Substitutions in a minibinder against the Conodipine-M alpha chain

The target was the Conodipine-M alpha chain from Ostreidae.

Target sequence: MKTACVLLGLLTVSVSASDYCQEHAPAGAVNGCSVPLLHFQYEPQFTPSCNKHDICYHCGHHFGITRSQCDHKFLNNMKATCVSKKRLINCQHSAEAFFAAVRTAGGLFYMSDTPHYCIESWVRHCLT

Starting binder sequence: NPFSELFKDPQVLKAYLKIKELSLNLAKAIKSGSPNFIYYVVKFFASARDLGNYVSKEDLEKVLKYFAKELQKILQ

Predicted complex (target, then binder):
């Protein structure tokens, strides 16, 4: 019983440190970086930004946030993770490729009829 | 082919074949380190958007997931 509590505590801390939006979103509300061409490089690094973008597409209309605003927040959030000088240009170019993808085809997925969970308090933390 | 039922509409087949061609061009651009691979990203997703005019959102996602897996095999 004590050993199980310690393991659960370690797992909870590890999950909490990685992605707030992943933890609070209902099943299917976030799907990480589900862009076919881009899962090869920087996808794990960009996953928290992708999850925020998913929530922005689902709930942004409820908050008066446009698809374009969601996409620019997405670009800025991804570029903010590009901290290594050695690979800085490659990281920024990957972020721009994700941005180009959502600027081109994102209109198919941006929701005007928003899910009910968009009223929940955790959602605003994913719109930044 | 898992999408053969969709291909009864010739416009779906045409869009699918264009996406397939662009996925191969994109893989080549990535492998060769092409400085303008973003052009191929835009072309691929423009064709995916066009397919979305003829199929459901669910079917479009299945097609895109299929090409994600195929691209991964080429690039591994």
């Amino acid at each position: 019983m004590k050993t199980a509590c310690v393991l659960l505590g370690l797992l909870t801390v590890s999950v909490s440190a990685s992605d707030y939006c992943q933890e609070h979103a209902p099943a299917g509300a976030v799907n990480g970086c589900s862009v076919p061409l881009l899962h090869f490089q920087y996808e794990p690094q960009f996953t928290p930004s992708c999850n925020k973008h998913d929530i922005c597409y689902h709930c942004g209309h409820h908050f008066g946030i446009t698809r374009s605003q969601c996409d620019h927040k997405f670009l800025n959030n991804m570029k903010a993770t590009c901290v290594s000088k050695k690979r800085l240009i490659n990281c920024q170019h990957s972020a721009e490729a994700f941005f180009a993808a959502v600027r081109t085809a994102g209109g198919l997925f941006y929701m005007s009829d928003t899910p009910h969970y968009c009223i929940e308090s955790w959602v605003r933390h994913c719109l930044t | 082919n898992p999408f053969s039922e969709l291909f009864k509409d010739p416009q779906v087949l045409k869009a699918y074949l264009k996406i397939k061609e662009l996925s191969l061009n994109l893989a080549k651009a990535i492998k060769s380190g092409s400085p303008n691979f973003i052009y191929y990203v835009v072309k691929f997703f423009a064709s995916a958007r066009d397919l979305g005019n003829y199929v459901s959102k669910e079917d479009l996602e299945k097609v895109l997931k299929y090409f994600a897996k195929e691209l991964q095999k080429i690039l591994q």

Every structure and effect described here was computed by a predictive model rather than measured.

(1) Our model estimated that changing the binder's Phe45 to Trp and Leu64 to Lys greatly diminished binding. Phe45, on helix 3, had rested against target Val35, Pro36, Ala101, Thr104 and Ala105, while Leu64, on helix 4, had grazed target Pro36. The mutant could not be placed reliably. The indole may have been too bulky, or the lysine charge unwelcome near nonpolar groups. The starting design remained the running best.

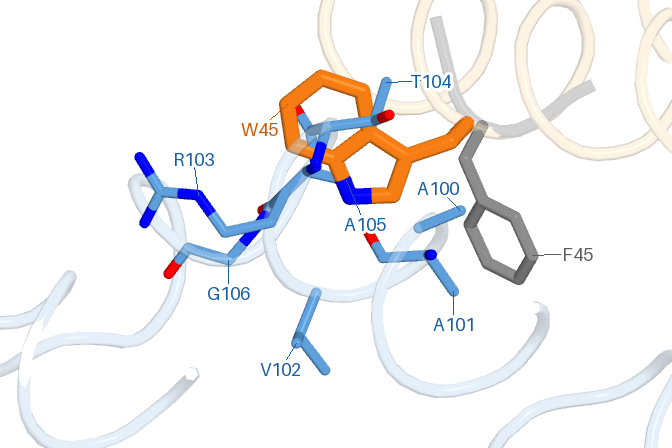
Phe45 to Trp, laid onto the earlier pose, with the old side chain gray, the new one orange and target residues, including Ala101, Thr104 and Ala105, blue. Only one of the repeated predictions is pictured each time, with dashes for its possible hydrogen bonds; the text goes by what most predictions agree on, which may be fewer bonds.

(2) Ile38 to Trp and Gln72 to Asp in the binder, compared with the running best, produced much looser predicted binding. Ile38 had packed against Glu96 and Ala97 on a target helix, and Gln72 against Phe40 in a target loop. No dependable complex emerged. Tryptophan might have crowded the helix, or the shorter aspartate might have fallen short of the loop.

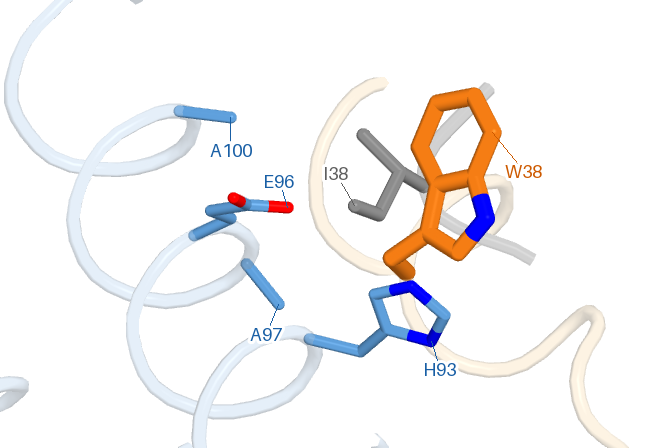
Ile38 to Trp, with target His93, Glu96, Ala97 and Ala100.

(3) The mutant combining Phe45 to Val, Ala48 to Lys and Leu75 to Val showed a large loss in predicted affinity. Besides the broad contacts of binder Phe45, Ala48 had brushed target Leu108, and Leu75 had lain against target Phe40. The new binding arrangement was uncertain. Both valines offered less hydrophobic surface and lysine added a charge, so any of these could have contributed.

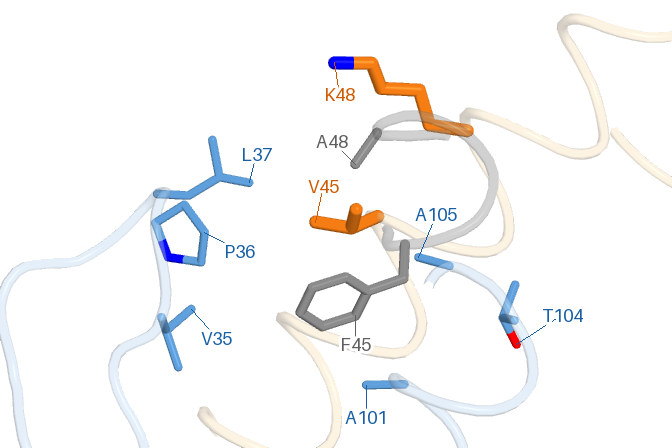
Phe45 to Val and Ala48 to Lys, with target residues including Val35, Pro36, Ala101 and Ala105.

(4) Given Ala68 to Gly and Leu71 to Met, the model expected improved binding, and this mutant became the running best. On binder helix 4, Ala68 had packed against target Pro36, and Leu71 against target Phe40. Gly68 only skimmed target Pro36 and His39, Met71 just reached target Leu37, and binder Phe45 lost its packing with Pro36. These lighter contacts did not explain the gain.

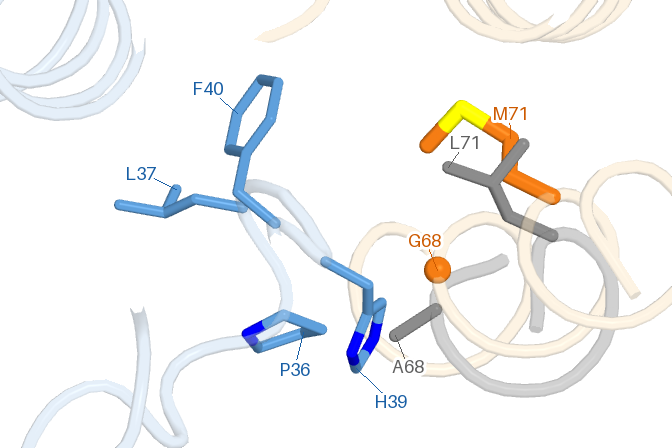
Leu71 to Met and Ala68 to Gly, with target Pro36, Leu37, His39 and Phe40.

(5) The change was Phe45 to Ile with Gly68 to Ala, and the binder's modelled hold became far looser. Phe45 had contacted target Leu37, Leu38, Ala101, Thr104 and Ala105, while Gly68 had lightly touched target Pro36 and His39. The model found no convincing placement. Because the starting design had accommodated Ala68, the likelier cause was exchanging a flat ring for the smaller, branched isoleucine.

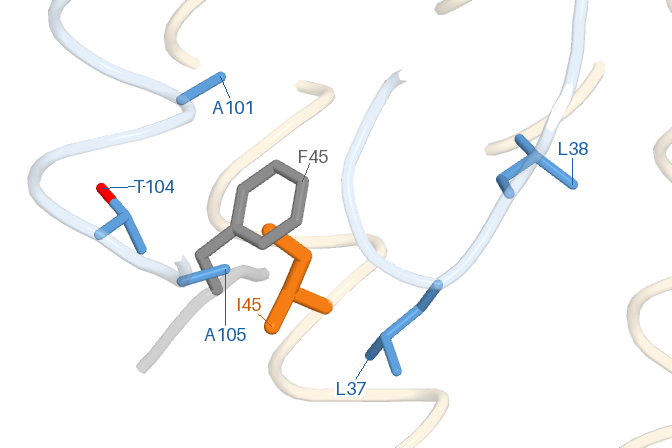
Phe45 to Ile, with target Leu37, Leu38, Ala101, Thr104 and Ala105.

(6) What Ala48 to Val produced was tighter predicted binding, and the substitution was carried forward. Alanine had been in marginal contact with target Leu108, whereas valine made no consistent target contact. The neighbouring binder residue Arg49, however, gained packing against target Ala105. The benefit may therefore have been indirect, perhaps through a small adjustment of helix 3.

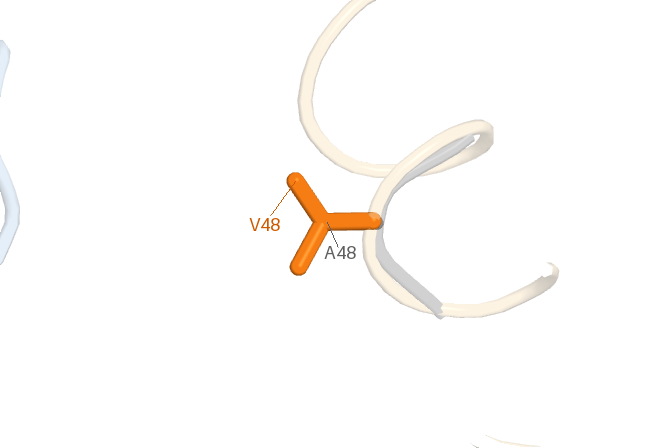
Ala48 to Val, with the old binder laid onto the new pose and no target residue close enough to draw.

(7) Our model estimated that Leu64 to Met left binding about the same, so leucine was retained. The flexible, nonpolar methionine preserved the contact with target Pro36 and also reached target Phe109. Meanwhile, target Leu37 gained packing from binder Met71 and lost it from binder Val41. Contacts appeared to have been redistributed with little net benefit.

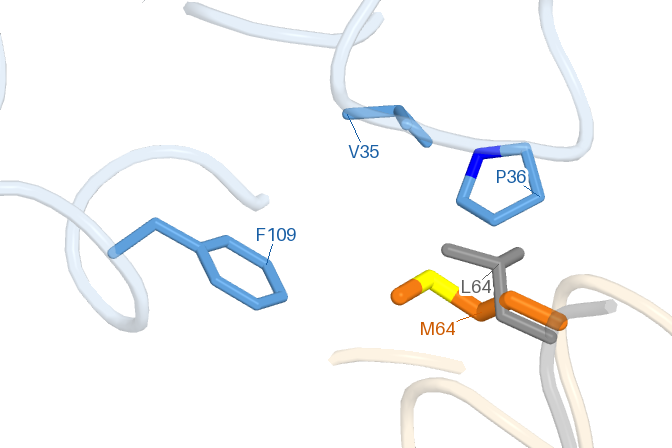
Leu64 to Met, with target Val35, Pro36 and Phe109.

(8) Lys28 to Glu and Val41 to Ile, compared with the running best, produced much looser computed binding. Binder position 28, on helix 2, had no persistent target contact in either form. Val41 had fitted against target Leu37, Ala97 and Ala101; isoleucine kept the alanines and added Ala100 but lost Leu37. Its extra carbon may have disturbed a close fit, although an effect of the charge reversal could not be excluded.

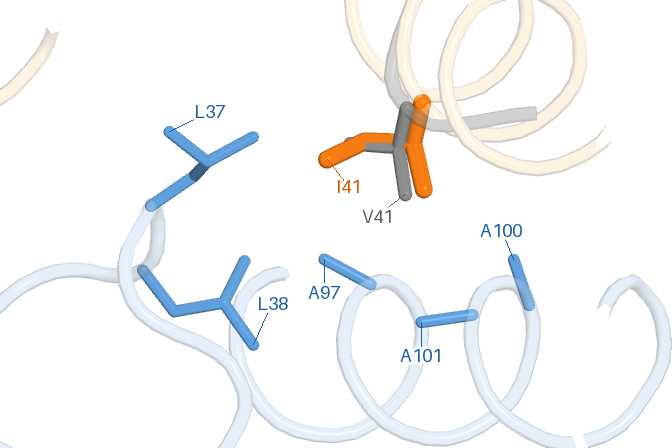
Val41 to Ile, with target Leu37, Leu38, Ala97, Ala100 and Ala101.

(9) The mutant with Ile30 to Trp and Arg49 to Phe showed a large loss in modelled affinity. Ile30 had touched target Leu37 and Phe40, but tryptophan retained only Phe40. Phe49 stayed against target Leu108, yet lacked arginine's packing with target Ala105 and its hydrogen bond to the Thr104 backbone. Binder Val41 also separated from target Leu37 and Ala101, suggesting that one or both new rings had disrupted the wider fit.

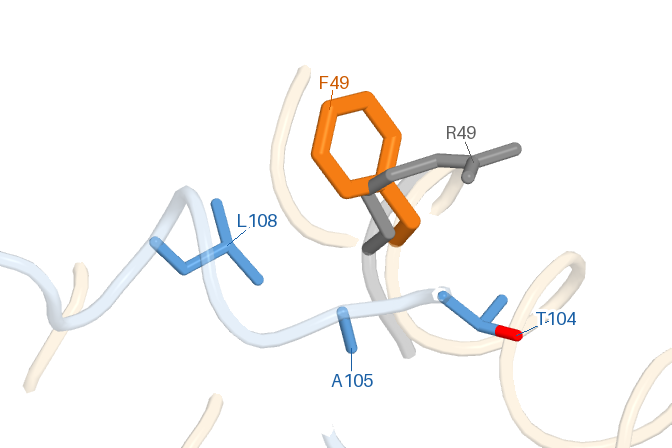
Arg49 to Phe, with target Thr104, Ala105 and Leu108.

(10) Given Phe37 to Leu and Glu58 to Arg, the model expected improved binding, and both entered the running best. Phe37 had lain against target His93 and Ala97, whereas leucine met His93 and Phe40. Binder Ile38 gained target His93, and binder Val41 exchanged target Leu37 for Ala100. The smaller leucine may have let helix 3 settle differently. Position 58 made no lasting target contact before or after, but its reversed charge might also have mattered.

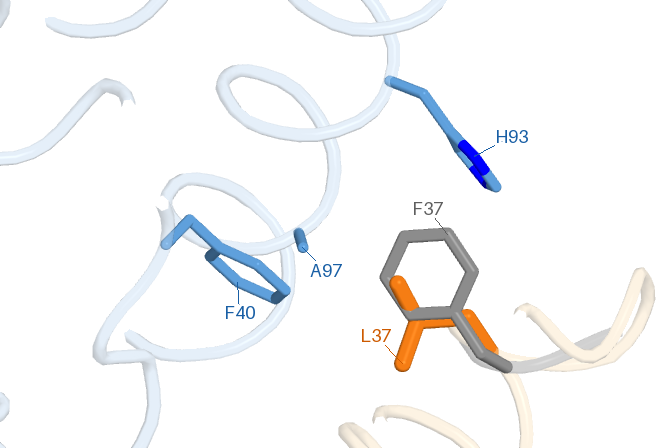
Phe37 to Leu, with target Phe40, His93 and Ala97.

(11) The change was Ala15 to Gln, and the predicted hold was neither appreciably tighter nor looser. Neither side chain at this helix 2 position engaged the target consistently, which probably explained why a longer, polar residue was tolerated. Alanine stayed.

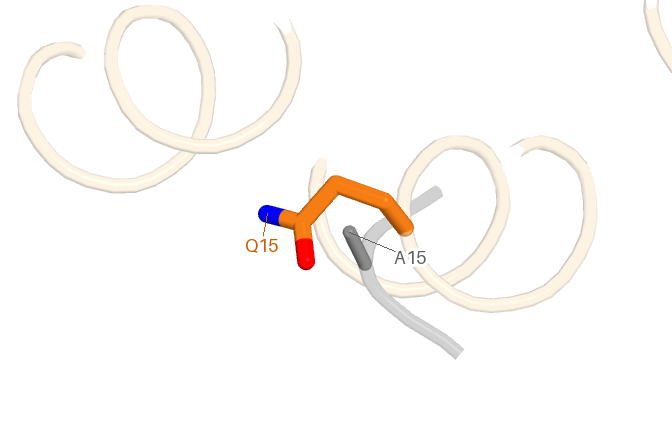
Ala15 to Gln, with no target residue near enough to draw.

(12) What Phe45 to Leu and Leu64 to Tyr produced was far weaker predicted binding. In the running best, Phe45 had covered target Val35, Ala101, Thor104 and Ala105, while Leu64 had no regular target partner. The mutant's position on the target was unresolved. Hydrophobicity alone may have been insufficient at position 45, though the larger tyrosine could also have interfered.

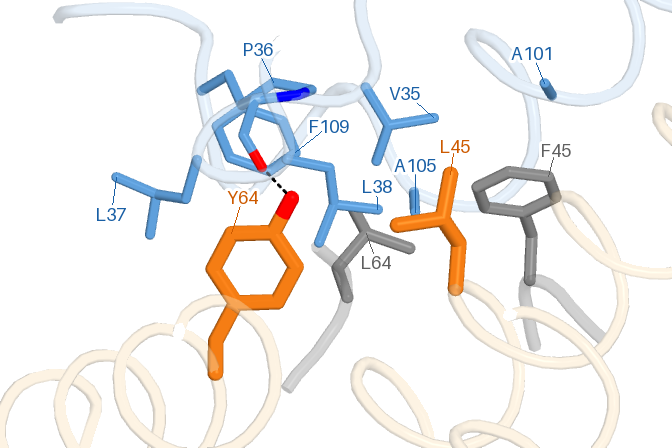
Phe45 to Leu and Leu64 to Tyr, with target residues including Val35, Pro36, Ala101, Ala105 and Phe109.

(13) Our model estimated that Leu60 to Ala, Glu61 to Arg and Lys65 to Tyr together boosted binding, giving a new running best. On helix 4, Ala60 kept leucine's contact with target Leu108. Arg61 retained glutamate's packing with target Phe109, and added packing with Leu108 and a hydrogen bond to its backbone. Tyr65 met Phe109, where lysine had lacked a stable contact. Binder Leu64 also reached Phe109, while binder Lys57 left it to pack against Leu108 and hydrogen-bond to the target Gly107 backbone. Fuller coverage of this nonpolar patch plausibly outweighed the lost hydrogen bond between binder Arg49 and target Thor104, although no substitution could be credited alone.

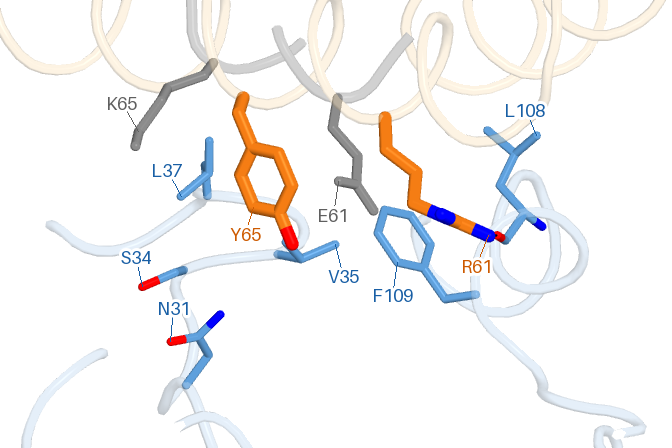
Glu61 to Arg and Lys65 to Tyr, with target residues including Ser34, Val35, Leu108 and Phe109.

(14) Phe45 to Lys and Ala46 to Tyr, compared with the running best, produced much looser modelled binding. Phe45 had sat against target Ala101, Thr104 and Ala105, with binder Ala46 just touching Thr104. No trustworthy pose resulted. Burying a charge against this largely nonpolar surface would probably have been costly, and tyrosine may have added crowding.

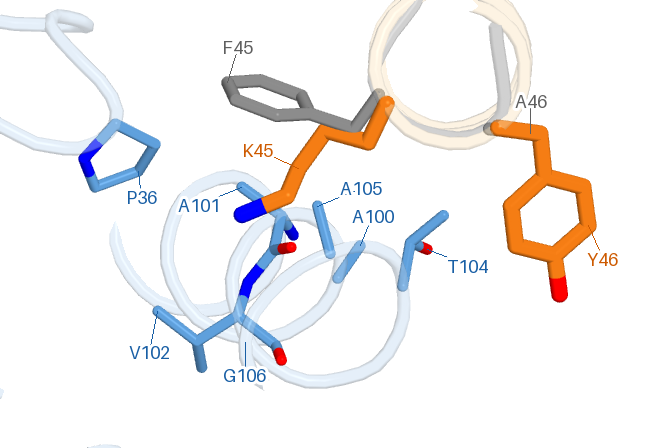
Phe45 to Lys and Ala46 to Tyr, laid onto the earlier pose, with target residues including Ala101, Thr104 and Ala105.

(15) The mutant with Tyr65 to Phe and Gln72 to Glu showed essentially no change in predicted affinity and was not kept. Phe65 still lay against target Phe109, suggesting that the hydroxyl was dispensable. Glu72 preserved glutamine's hydrogen bond to target His39, though not its packing there. Both new side chains also reached target Pro36, without evident advantage.

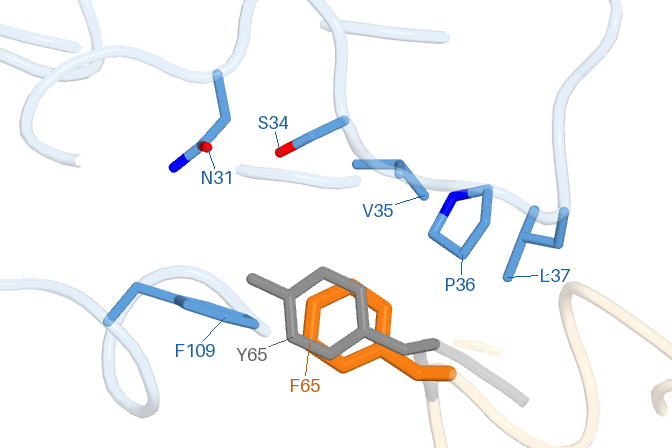
Tyr65 to Phe, with target residues including Val35, Pro36 and Phe109.

(16) Given Leu13 to Lys and Ser34 to Asp in the binder, the model expected practically unaltered binding, and neither was adopted. Position 13 lay on helix 2 and position 34 in a loop. Neither maintained contact with the target before or after, so the new charges presumably had little influence on the interface.

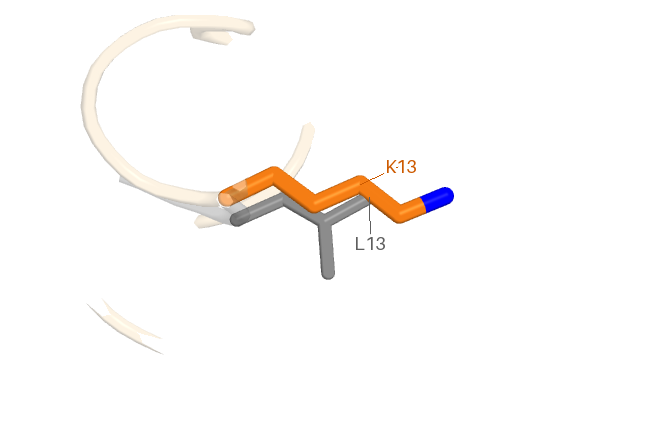
Leu13 to Lys, with no target residue within drawing distance.

The best design overall was mutant 13, which also carried the substitutions of mutants 4, 6 and 10. It had a confidently modelled interface and was predicted to bind far better than the starting design.

Final binder sequence: NPFSELFKDPQVLKAYLKIKELSLNLAKAIKSGSPNLIYYVVKFFASVRDLGNYVSKRDARKVLYYFGKEMQKILQ

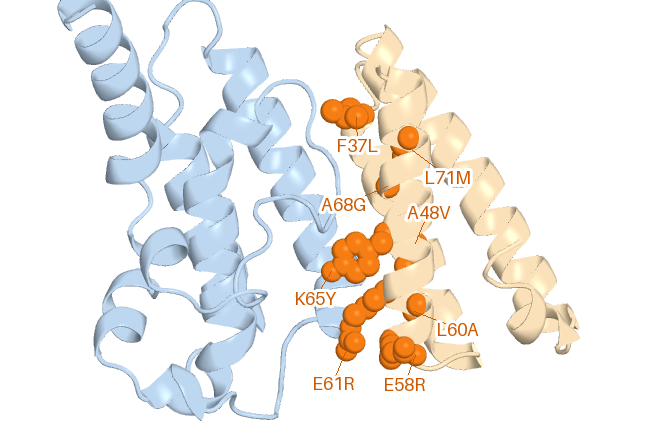
The whole final complex, with the target pale blue, the binder pale orange and side chains that differ from the start as orange spheres.

Against this target, the predictions favored closely fitted hydrophobic side chains on binder helix 3: Phe45 over target Ala101, Thr104 and Ala105, a compact Val41 against target Ala100 and Ala101, and aliphatic Leu37 and Ile38 near target His93. On helix 4, they favored surrounding target Leu108 and Phe109 with nonpolar Ala60 and Leu64, an aromatic ring at position 65, and the long hydrogen-bond donors Lys57 and Arg61. At the target loop, binder Ile30 supplied packing for Phe40, and either Gln or Glu at binder position 72 offered a hydrogen bond to His39.

The predictions argued most consistently against replacing Phe45. Mutants with Trp, Val, Ile, Leu or Lys there all fared far worse, although each carried at least one other substitution. More tentatively, since these were also tested only in combination, they disfavored extra bulk at binder positions 30, 38 and 41, and an aromatic ring in place of Arg49.